Interviewer: The target is an N-acetyltransferase from Burkholderiales, possibly one domain of it.
Target sequence: MNEHKAQDRIVHEASPTHGVFFIEREGTRVAELTYQRGPKFATIDHTWVDDAMRGTGAGRRLVDAAVAWARTEQVKLRPVCSFARAVLQRVPEYSDVL
The binder is an antibody Fv, with heavy chain H: and light chain L:, each numbered straight along its sequence.
Starting binder, our first reference: VH: QVQLVQSGAEVKKPGSSVKVSCKASGGSIFDLPISWVRQAPGQGLEWMGWILALNEGTNYAQKFQGRVIITADESSNTAYMELNSLKSEDTAVYYCAKFLYDDETPKRFSGFTGLDIWGQGTMVTVSS VL: DIVLTQTPLSLPVSLGDQASISCRSSQSLKRSYFPLSLHWYLQKPGQSPKLLIYKVSKRFSGVPDRFSGSGSGTDFTLKISRVEAEDLGVYFCSQLTLSFETTFGAGTKLELK

Predicted complex (target, then binder):
């Protein structure tokens, strides 16, 4: 991964009931995705991408991180967010977390 | 046009419990987060907790942890808030409310925001 | 925990006045979601609260354009350009966390002089 991608590292802060994946630049949050978690499902309820991050693929990368997490935790994703829903529906590789 | 209709007023003695119902129409409560908020006479609004039945998830305000139980019944489309070990300071109007979901495509913001639909409130009076 | 401090607690007005209500968060925010999680409600006597402004500045459906919200960081303001009789009541700000925990300000009573 080149130096440019390292600046956009995704951080995951999790609890048993909810979590957030986010990107910071210079101590300022610039993108995030949140979920509410139950035993079998996690509902993706919120996404946000700052204007400065438009066109960078930040939203897609946050969904990708949530999918990787869901696989590890053996939970299914239920997106309320239309963006996350579109990514999950259009990427065949992700059908295992639906 | 979702509507939330709550059960009627109750008079309770200290040490007892109350269970307030909140029936939804015009939409299912299964995938809607339902929040419970109370207001003592002449006082402000106090959040008690919420439920999302889809995830079997609840979250309670620290002040009510251990005394409040929030449940939902999909078949009757009804949420419930039960408050145990009642004290006189629990005298209040109890509201249920649902969150507004704002989805600003394509990627700027998508999330639950304010409480856009409120039940009519249920007065619970705790007196000896 | 976040504490929301509203000022003033009571705001006497004449009809037609401009009114301004402040909501200050105890926590300085660096996350963009928190500024967008600030909402305003109006509670008229004997009624349930009604959503007025959400995400700092967006008017809820049916809310007249004389209402506007602004702010960022820790300081937020609700303005009414020309107070009408139906605007009287108690205004609450609220903040919603990422786990849907809600904090309310203590309220500002908008009342006739």
């Amino acid at each position: 991964m080149n130096e440019h991608k390292a600046q956009d590292r995704i951080v995951h802060e999790a609890s048993p009931t909810h979590g957030v994946f986010f990107i910071e630049r210079e101590g300022t949050r610039v993108a995030e995705l949140t979920y509410q978690r139950g035993p079998k499902f996690a509902t993706i309820d919120h996404t946000w991408v700052d204007d400065a991050m438009r066109g960078t693929g930040a939203g897609r990368r946050l969904v990708d991180a949530a999918v990787a997490w869901a696989r590890t935790e053996q939970v299914k994703l239920r997106p309320v967010c239309s963006f996350a829903r579109a990514v999950l529906q259009r990427v065949p590789e992700y059908s295992d977390v639906l | 046009q979702v509507q939330l209709v709550q059960s009627g007023a109750e008079v309770k003695k200290p040490g007892s419990s109350v269970k307030v119902s909140c029936k939804a129409s015009g939409g299912s409560i299964f995938d809607l987060p339902i929040s419970w908020v109370r207001q003592a006479p002449g006082q402000g609004l106090e959040w008690m907790g919420w439920i999302l039945a889809l995830n079997e998830g609840t979250n309670y305000a620290q002040k009510f942890q251990g005394r409040v139980i929030i449940t939902a019944d999909e078949s009757s489309n009804t949420a419930y808030m039960e408050l145990n070990s009642l004290k006189s300071e629990d005298t209040a109007v109890y509201y249920c409310a649902k969150f507004l979901y704002d989805d600003e495509t394509p990627k700027r913001f998508s999330g639950f925001t304010g409480l856009d639909i409120w039940g009519q409130g249920t007065m619970v009076t705790v007196s000896s | 925990d976040i504490v929301l401090t509203q000022t003033p607690l009571s705001l006497p007005v004449s009809l037609g006045d401009q009114a301004s209500i402040s909501c200050r968060s105890s926590q300085s925010l660096k996350r963009s979601y928190f500024p967008l999680s600030l909402h305003w409600y109006l509670q008229k006597p004997g009624q349930s609260p009604k959503l007025l402004i959400y995400k700092v500045s967006k008017r809820f459906s049916g809310v007249p354009d004389r209402f506007s919200g602004s702010g960022s960081g820790t300081d937020f303001t609700l303005k009414i350009s020309r107070v009408e009789a139906e605007d009287l009541g108690v205004y609450f700000c609220s903040q919603l966390t990422l786990s849907f925990e809600t904090t309310f300000g203590a309220g500002t009573k908008l009342e006739l002089k």

Designer: Structures and outcomes alike are computed: each change in binding is a prediction, not a measurement.

Interviewer: Trial 1 combines H:p.Glu56Met in CDR-H2, H:p.Asp103Tyr and H:p.Pro106Tyr in CDR-H3, and L:p.Lys30Thr in CDR-L1. H:Asp103 hydrogen-bonds to target Ser82, side chain and backbone. H:Glu56 grazes target Pro39, H:Pro106 grazes target Phe83, and L:Lys30 has no lasting contact. Up, down, or flat: binding after these substitutions?

Designer: Down, by a large predicted margin, so the reference stays. The model can't place the new complex reliably, so there are no new contacts to read. Losing the acidic partner of Ser82 may matter, but four substitutions came together.

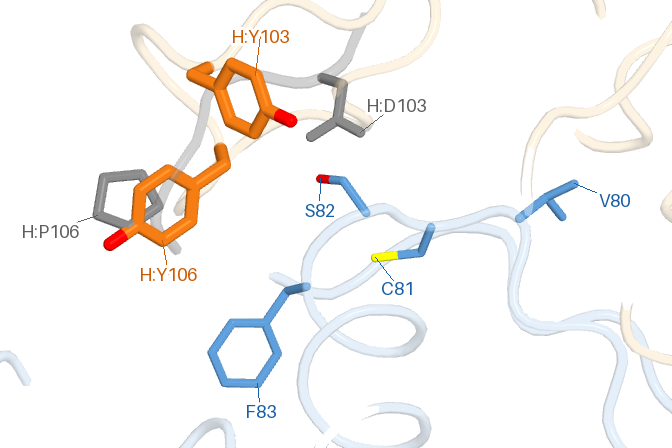
H:p.Pro106Tyr and H:p.Asp103Tyr near target Val80, Cys81, Ser82 and Phe83, with old side chains gray, new ones orange and target residues blue. The close-ups each come from a single predicted structure, whose polar contacts are dashed; the text counts only contacts that most of the models share.

Interviewer: Trial 2 is L:p.Leu98His, in CDR-L3. The leucine lies against target Val20 and Thr34, and its backbone hydrogen-bonds to target Gln36. Does this substitution reduce the binder's affinity for the target?

Designer: Yes, predicted affinity decreases, and by a lot. The reference is unchanged. Again the modelled pose is too uncertain to give contacts. Histidine is more polar than leucine, which probably suits the Val20 side of this pocket poorly.

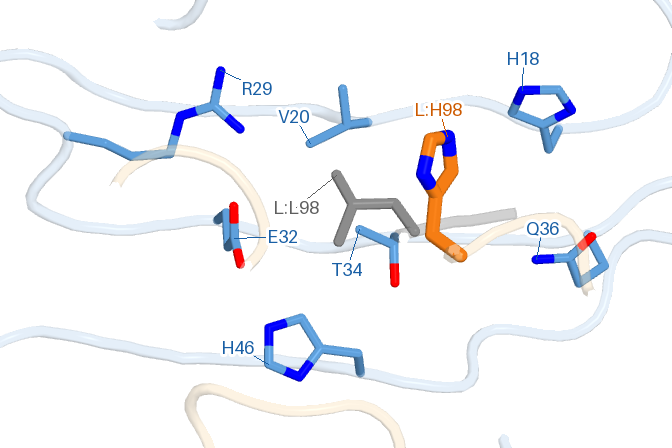
L:p.Leu98His beside target His18, Val20, Arg29, Glu32, Thr34, Gln36 and His46.

Interviewer: Trial 3 is H:p.Thr105Pro, in CDR-H3, where the threonine only brushes target Ser82. How would you describe its impact on binding?

Designer: Positive, most likely; the prediction is plainly better, and this becomes the reference. The proline itself has no steady contact. Elsewhere, H:Asn55 now reaches target Gly38, and H:Tyr101 hydrogen-bonds to the backbone of target Ser82 instead of Asp45. Proline is rigid and might steady the loop, but the contacts don't show why binding should improve.

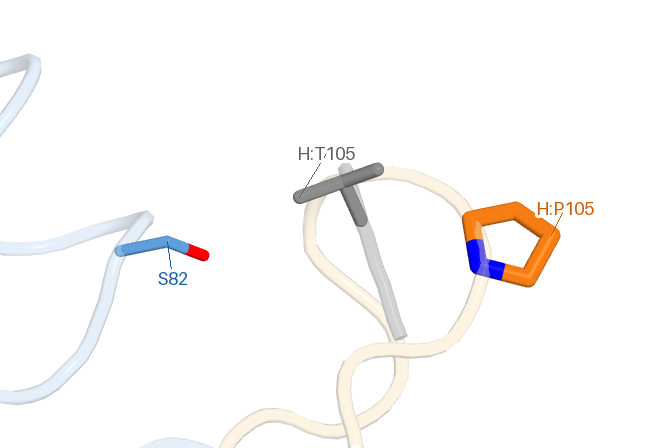
H:p.Thr105Pro near target Ser82.

Interviewer: Trial 4 is H:p.Arg108Tyr, in CDR-H3. The arginine forms a salt bridge with target Asp51, sits near the like charge of target Arg54, and exchanges backbone hydrogen bonds with target Val49. What does the substitution do to the strength of the complex?

Designer: It weakens it, by a large predicted margin, so the proline design remains the reference. The binder settles differently: H:Tyr108 lies on target Arg29 and its backbone bonds to target Glu32, while H:Phe109 leaves target His46. Tyrosine can't replace the charge pair with Asp51, though the shifted pose may matter as much.

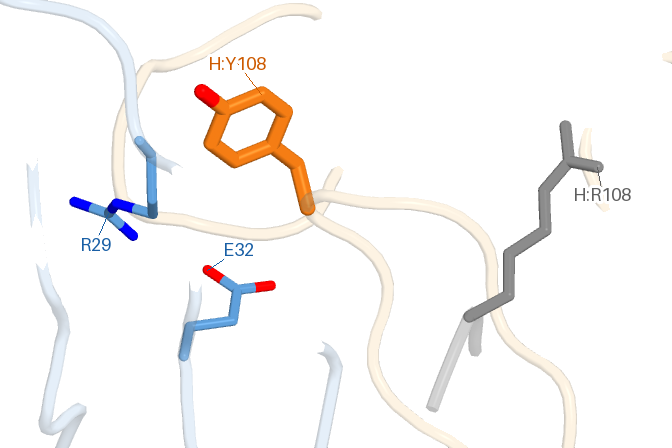
H:p.Arg108Tyr near target Arg29 and Glu32, with the old binder laid onto the new pose.

Interviewer: Trial 5 joins H:p.Asp31Ser in CDR-H1, H:p.Ser110Asn in CDR-H3, and L:p.Leu98Gln and L:p.Phe100Met in CDR-L3. H:Asp31 skims target Val80. H:Ser110 bonds through its backbone to target His46 and Thr47, and also to Ser82. L:Leu98 covers target Val20 and bonds to Gln36 through its backbone; L:Phe100 touches target Asp45. Is binding better after this, or not?

Designer: Not; it's predicted to be worse, and the reference holds. H:Ser31 touches nothing steadily, and H:Asn110 keeps only the His46 bond. L:Gln98 keeps its backbone bond but swaps Val20 for Thr34, and L:Met100 moves to Gln36. Polar glutamine may be a poor match for Val20, but the trial can't isolate it.

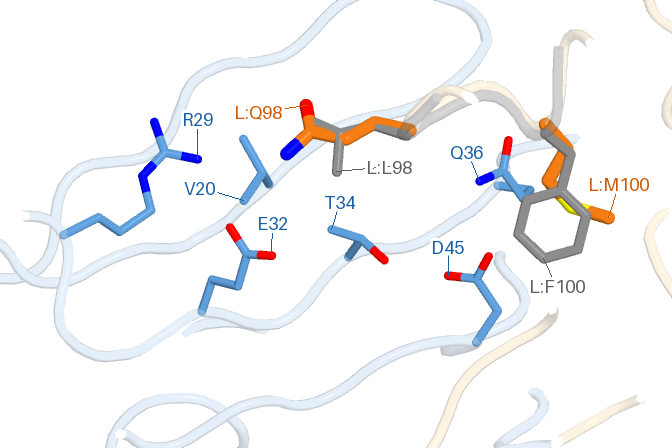
L:p.Leu98Gln and L:p.Phe100Met near target Val20, Arg29, Glu32, Thr34, Gln36 and Asp45.

Interviewer: Trial 6 is H:p.Asp103Thr alone, in CDR-H3. The aspartate hydrogen-bonds to target Ser82. Up, down, or flat: binding after this substitution?

Designer: Down, according to the prediction, so the reference stays. H:Thr103 merely grazes Ser82. The lost hydrogen bond is the likely reason, and here no other substitution clouds the picture.

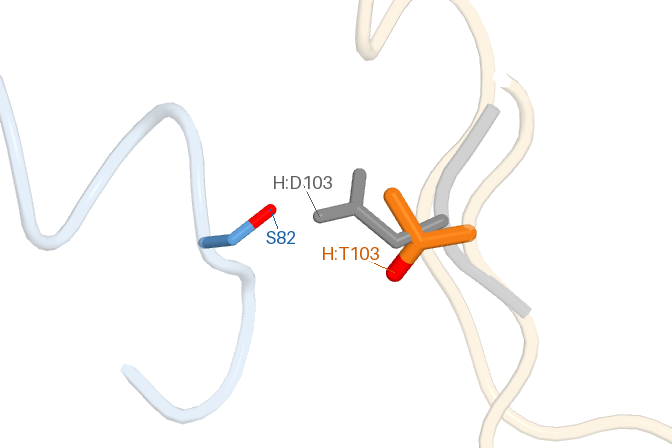
H:p.Asp103Thr beside target Ser82.

Interviewer: Trial 7 is H:p.Gly111His, also in CDR-H3. The glycine just reaches target Asp45 and His46. Does the substitution reduce the binder's affinity for the target?

Designer: Yes, predicted affinity decreases, and the reference is kept. H:His111 rests on target His46, but H:Phe109 loses that same residue, and H:Tyr101 trades the Ser82 backbone for Cys81. A bulky ring in place of glycine probably crowds its neighbors.

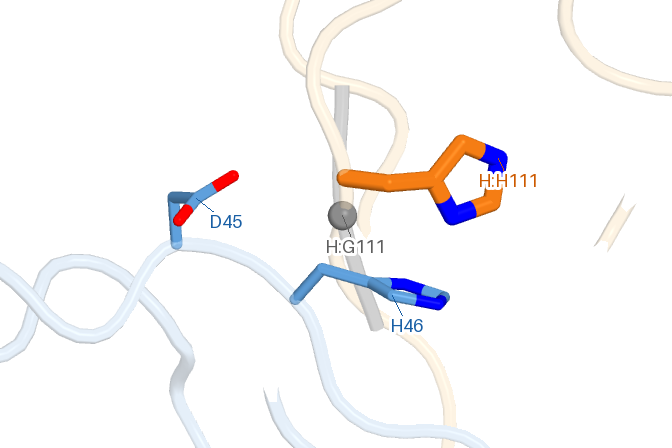
H:p.Gly111His near target Asp45 and His46.

Interviewer: Trial 8 groups three in CDR-H3: H:p.Lys107Met, H:p.Arg108Leu and H:p.Phe112Lys. H:Lys107 skims target Trp48 and Val49. H:Arg108 has its Asp51 salt bridge and Val49 backbone pairing. H:Phe112 covers target Asp45 and Val80. How would you describe the impact on binding?

Designer: Negative, most likely, so the reference doesn't move. H:Met107 finds target Phe83, and H:Leu108 keeps the backbone pairing while touching Val49 and Arg54. H:Lys112 gains a salt bridge with Asp45 but leaves Val80. The new charge pair apparently doesn't make up for what the group loses, including the one with Asp51.

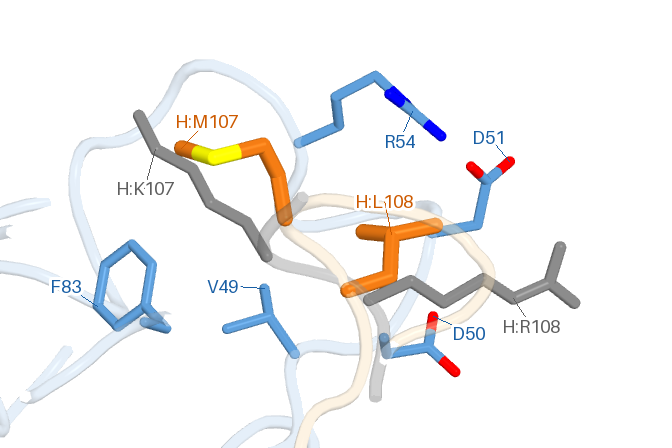
H:p.Arg108Leu and H:p.Lys107Met near target Val49, Asp50, Asp51, Arg54 and Phe83.

Interviewer: Trial 9 brings H:p.Asn55Ile in CDR-H2, H:p.Phe109Tyr in CDR-H3 and L:p.Tyr33Arg in CDR-L1. H:Asn55 hydrogen-bonds to target Thr43 and the Gln36 backbone, and touches Gly38 and Phe41. H:Phe109 lies on target His46 and Trp48, and L:Tyr33 on target Arg29. What do these do to the strength of the complex?

Designer: They strengthen it, on the prediction, and the triple change becomes the reference. H:Ile55 spreads over target Gln36, Arg37, Phe41, Ala42 and Thr43. H:Tyr109 has no steady contact, and L:Arg33 only grazes Arg29. Greasy isoleucine plausibly suits Phe41 and Ala42, though its share of the gain isn't separated out.

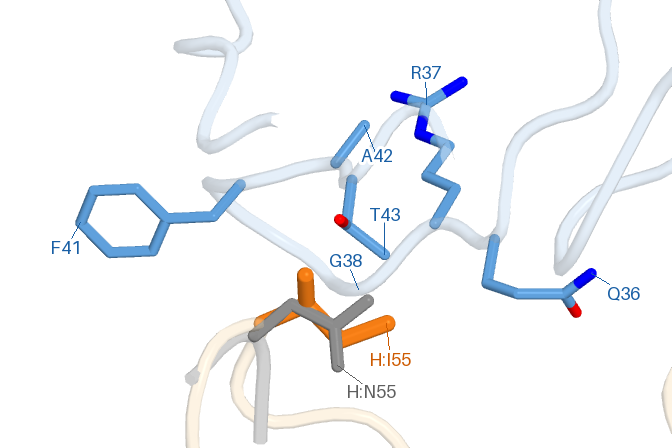
H:p.Asn55Ile among target Gln36, Arg37, Gly38, Phe41, Ala42 and Thr43.

Interviewer: Trial 10 combines H:p.Ile55Val in CDR-H2, H:p.Tyr101Trp in CDR-H3 and L:p.Phe100Glu in CDR-L3. H:Ile55 has the broad contact you just described. H:Tyr101 hydrogen-bonds to the backbone of target Asp45 and touches Val80; L:Phe100 rests on target Gln36. Is binding better after this, or not?

Designer: Not. It's predicted to be far worse, and the reference survives. No dependable pose emerges, so the contacts can't explain the loss. One suspect is the glutamate, which brings negative charge close to target Asp45, but the three can't be told apart.

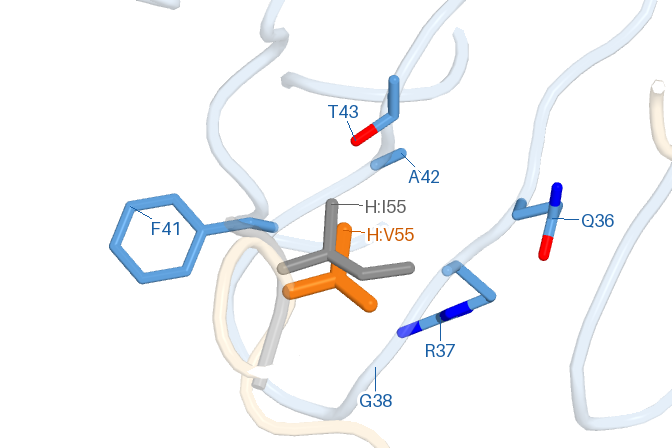
H:p.Ile55Val among target Gln36, Arg37, Gly38, Phe41, Ala42 and Thr43.

Interviewer: Trial 11 has H:p.Leu54Asp and H:p.Ile55Asn in CDR-H2, H:p.Tyr101Leu in CDR-H3 and L:p.Phe100Gln in CDR-L3. H:Leu54 lies on target Arg78 and bonds to it through its backbone. The other three have the contacts just given. Up, down, or flat: binding after these substitutions?

Designer: Down, the model predicts; the reference stays. H:Asp54 leaves Arg78 for Phe41. H:Asn55 regains hydrogen bonds to Thr43 and the Gln36 backbone, but touches fewer residues. H:Leu101 barely meets Val80, while L:Gln100 hydrogen-bonds to Asp45. Leucine can't make tyrosine's hydrogen bond, which may contribute, but the four are inseparable.

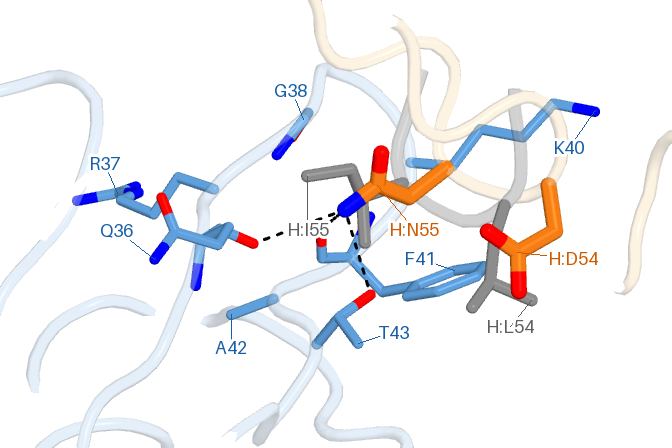
H:p.Ile55Asn and H:p.Leu54Asp near target Gln36, Arg37, Gly38, Lys40, Phe41, Ala42 and Thr43.

Interviewer: Trial 12 joins H:p.Tyr101Phe in CDR-H3 with L:p.Leu98Phe and L:p.Ser99Gly in CDR-L3. H:Tyr101 is as before, L:Leu98 touches target Thr34 and bonds to Gln36 through its backbone, and L:Ser99 rests on target His18. Does this reduce the binder's affinity for the target?

Designer: No, predicted affinity seems steady, and the reference is retained. H:Phe101 gives up the hydrogen bond but covers Val80 and Cys81. L:Phe98 keeps its backbone bond and touches Glu32 and Thr34; L:Gly99 only grazes His18. Keeping an aromatic ring at 101 and a large nonpolar side chain at 98 may explain the tolerance.

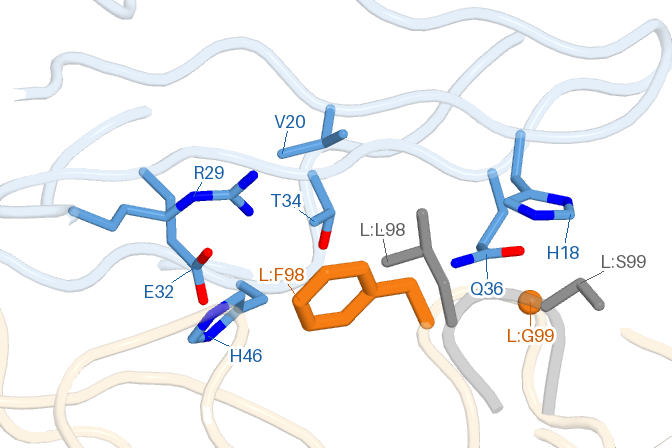
L:p.Leu98Phe and L:p.Ser99Gly near target His18, Val20, Arg29, Glu32, Thr34, Gln36 and His46.

Interviewer: Trial 13 takes H:p.Gly111Asp in CDR-H3, L:p.Arg31Phe and L:p.Ser32Ala in CDR-L1, and L:p.Ser99Ala in CDR-L3. H:Gly111 brushes target Asp45, L:Arg31 and L:Ser32 brush target Arg29, and L:Ser99 sits on His18. How would you describe the impact on binding?

Designer: Strongly negative, most likely, so the reference stands. Yet H:Asp111 touches His46, L:Ala32 gains Trp48 and L:Ala99 keeps His18; only L:Phe31 has nothing steady. The contacts don't account for so large a drop. Like charges on H:Asp111 and target Asp45 are one possibility.

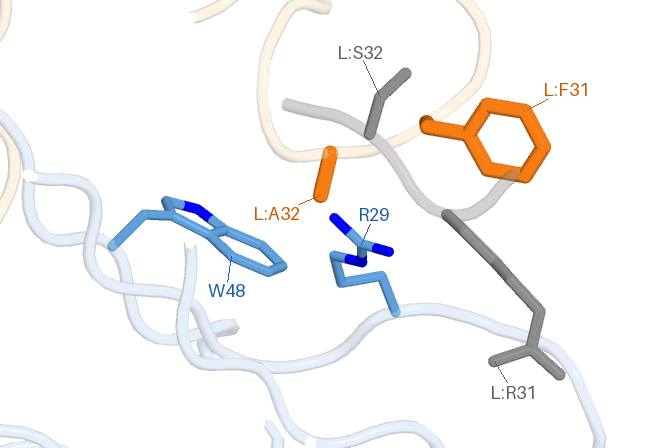
L:p.Ser32Ala and L:p.Arg31Phe near target Arg29 and Trp48, with the old binder laid onto the new pose.

Interviewer: Trial 14 has H:p.Pro106Asp and H:p.Arg108Tyr in CDR-H3, L:p.Phe34Ile in CDR-L1 and L:p.Phe100Leu in CDR-L3. In this reference, H:Arg108 pairs with target Glu32 and covers Trp48, and L:Phe100 rests on Gln36. H:Pro106 and L:Phe34 lack steady contacts. What does this do to the strength of the complex?

Designer: It strengthens it, by prediction, and gives a new reference. H:Tyr108 shares backbone hydrogen bonds with target Val49 and lies on Val49 and Arg54. H:Asp106 grazes Arg54, L:Ile34 grazes Glu32, and L:Leu100 keeps Gln36. Tyrosine's ring may suit Val49 in this pose, unlike the pose it took in trial 4, but the credit is shared.

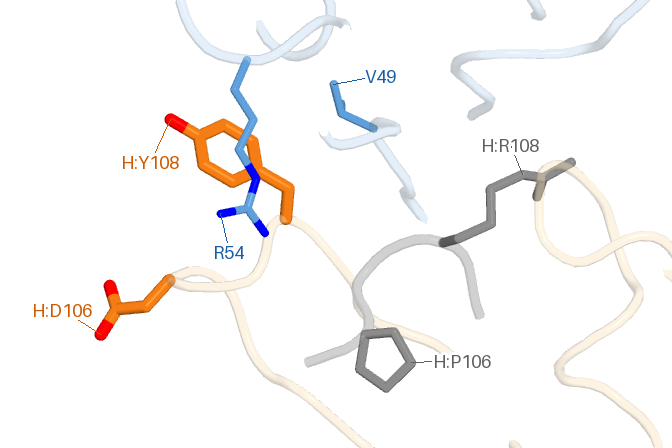
H:p.Arg108Tyr and H:p.Pro106Asp near target Val49 and Arg54, with the old binder laid onto the new pose.

Interviewer: Trial 15 is L:p.Arg31Lys, in CDR-L1, where the arginine has no steady contact. Is binding better after it, or not?

Designer: Not better; predicted to be about unchanged, so the reference stays. L:Lys31 grazes target Arg29, and L:Ser32 now rests on it. The positive charge is kept at a spot that contributes little, which fits a flat result.

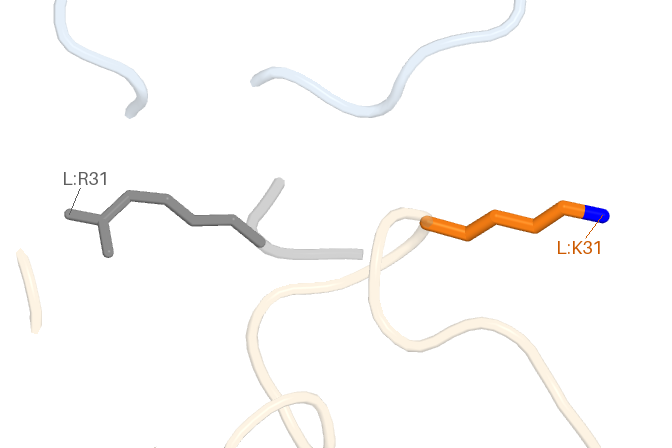
L:p.Arg31Lys, with the old binder laid onto the new pose and no target residue close enough to be drawn.

Interviewer: Trial 16 is H:p.Lys107Gly, in CDR-H3. The lysine just grazes target Arg54. Up, down, or flat: binding after this substitution?

Designer: Flat, as predicted, and the reference is kept. The glycine's backbone bonds to target Thr47, and H:Tyr108 hydrogen-bonds to the backbone of target Gly55. The lysine side chain was probably doing little here.

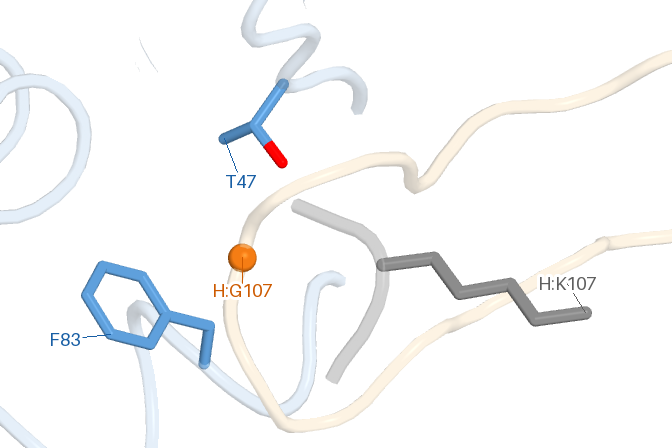
H:p.Lys107Gly near target Thr47 and Phe83, with the old binder laid onto the new pose.

Interviewer: Trial 17 combines H:p.Leu54Glu in CDR-H2, H:p.Gly111Ser in CDR-H3 and L:p.Glu101Ser in CDR-L3. H:Leu54 covers target Arg78 and bonds to it through its backbone, H:Gly111 skims Asp45 and His46, and L:Glu101 touches nothing steadily. Does this reduce the binder's affinity for the target?

Designer: No, predicted affinity seems steady, so the reference remains. H:Glu54 still lies on Arg78 but loses the backbone bond. H:Ser111 rests on His46, while H:Tyr109 leaves it. Glutamate's charge, opposite to that of Arg78, may offset the losses.

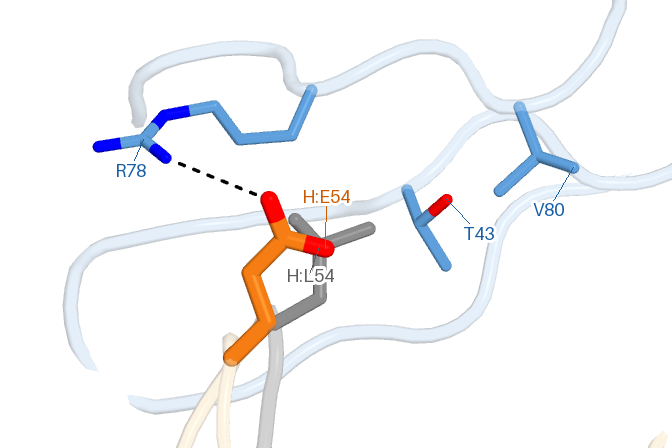
H:p.Leu54Glu near target Thr43, Arg78 and Val80.

Interviewer: Which design ends up best?

Designer: The one from trial 14, predicted to bind far better than the starting binder, with a confidently modelled interface.
Final binder: VH: QVQLVQSGAEVKKPGSSVKVSCKASGGSIFDLPISWVRQAPGQGLEWMGWILALIEGTNYAQKFQGRVIITADESSNTAYMELNSLKSEDTAVYYCAKFLYDDEPDKYYSGFTGLDIWGQGTMVTVSS VL: DIVLTQTPLSLPVSLGDQASISCRSSQSLKRSRIPLSLHWYLQKPGQSPKLLIYKVSKRFSGVPDRFSGSGSGTDFTLKISRVEAEDLGVYFCSQLTLSLETTFGAGTKLELK

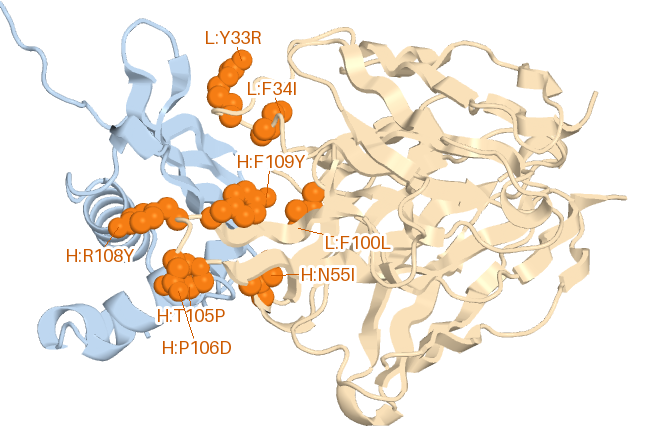
The whole final complex, with the target pale blue, the binder pale orange, and side chains that differ from the start shown as orange spheres.

Interviewer: So what does this target want from a binder?

Designer: The predictions favor an acid at H:103 for target Ser82; that is the clearest lesson, since threonine alone costs binding. They favor a large nonpolar side chain at L:98, beside Val20 and Thr34: histidine alone is badly tolerated, while phenylalanine passes within a group. H:111 should stay small, as histidine alone hurts; serine passes in company.

Other lessons are less certain, because substitutions came together. At H:55, isoleucine over Phe41 and Ala42 looks better than asparagine. H:101 seems to want tyrosine or phenylalanine against Val80, and H:112 an aromatic there too, rather than lysine. H:54 can apparently be leucine or glutamate against Arg78. L:100 accepts leucine on Gln36, while glutamate there appears only in a failing group. H:Ser110 is best left alone, given its bonds to His46 and Thr47.

H:108 depends on the pose: tyrosine accompanies both a large loss and a gain. Proline at H:105 is favored on its own, for reasons the contacts don't reveal. H:107 and L:31 look free to vary, at least to glycine and lysine. Above all, avoid giving up the Ser82 hydrogen bond, putting polar groups against Val20, or crowding H:111.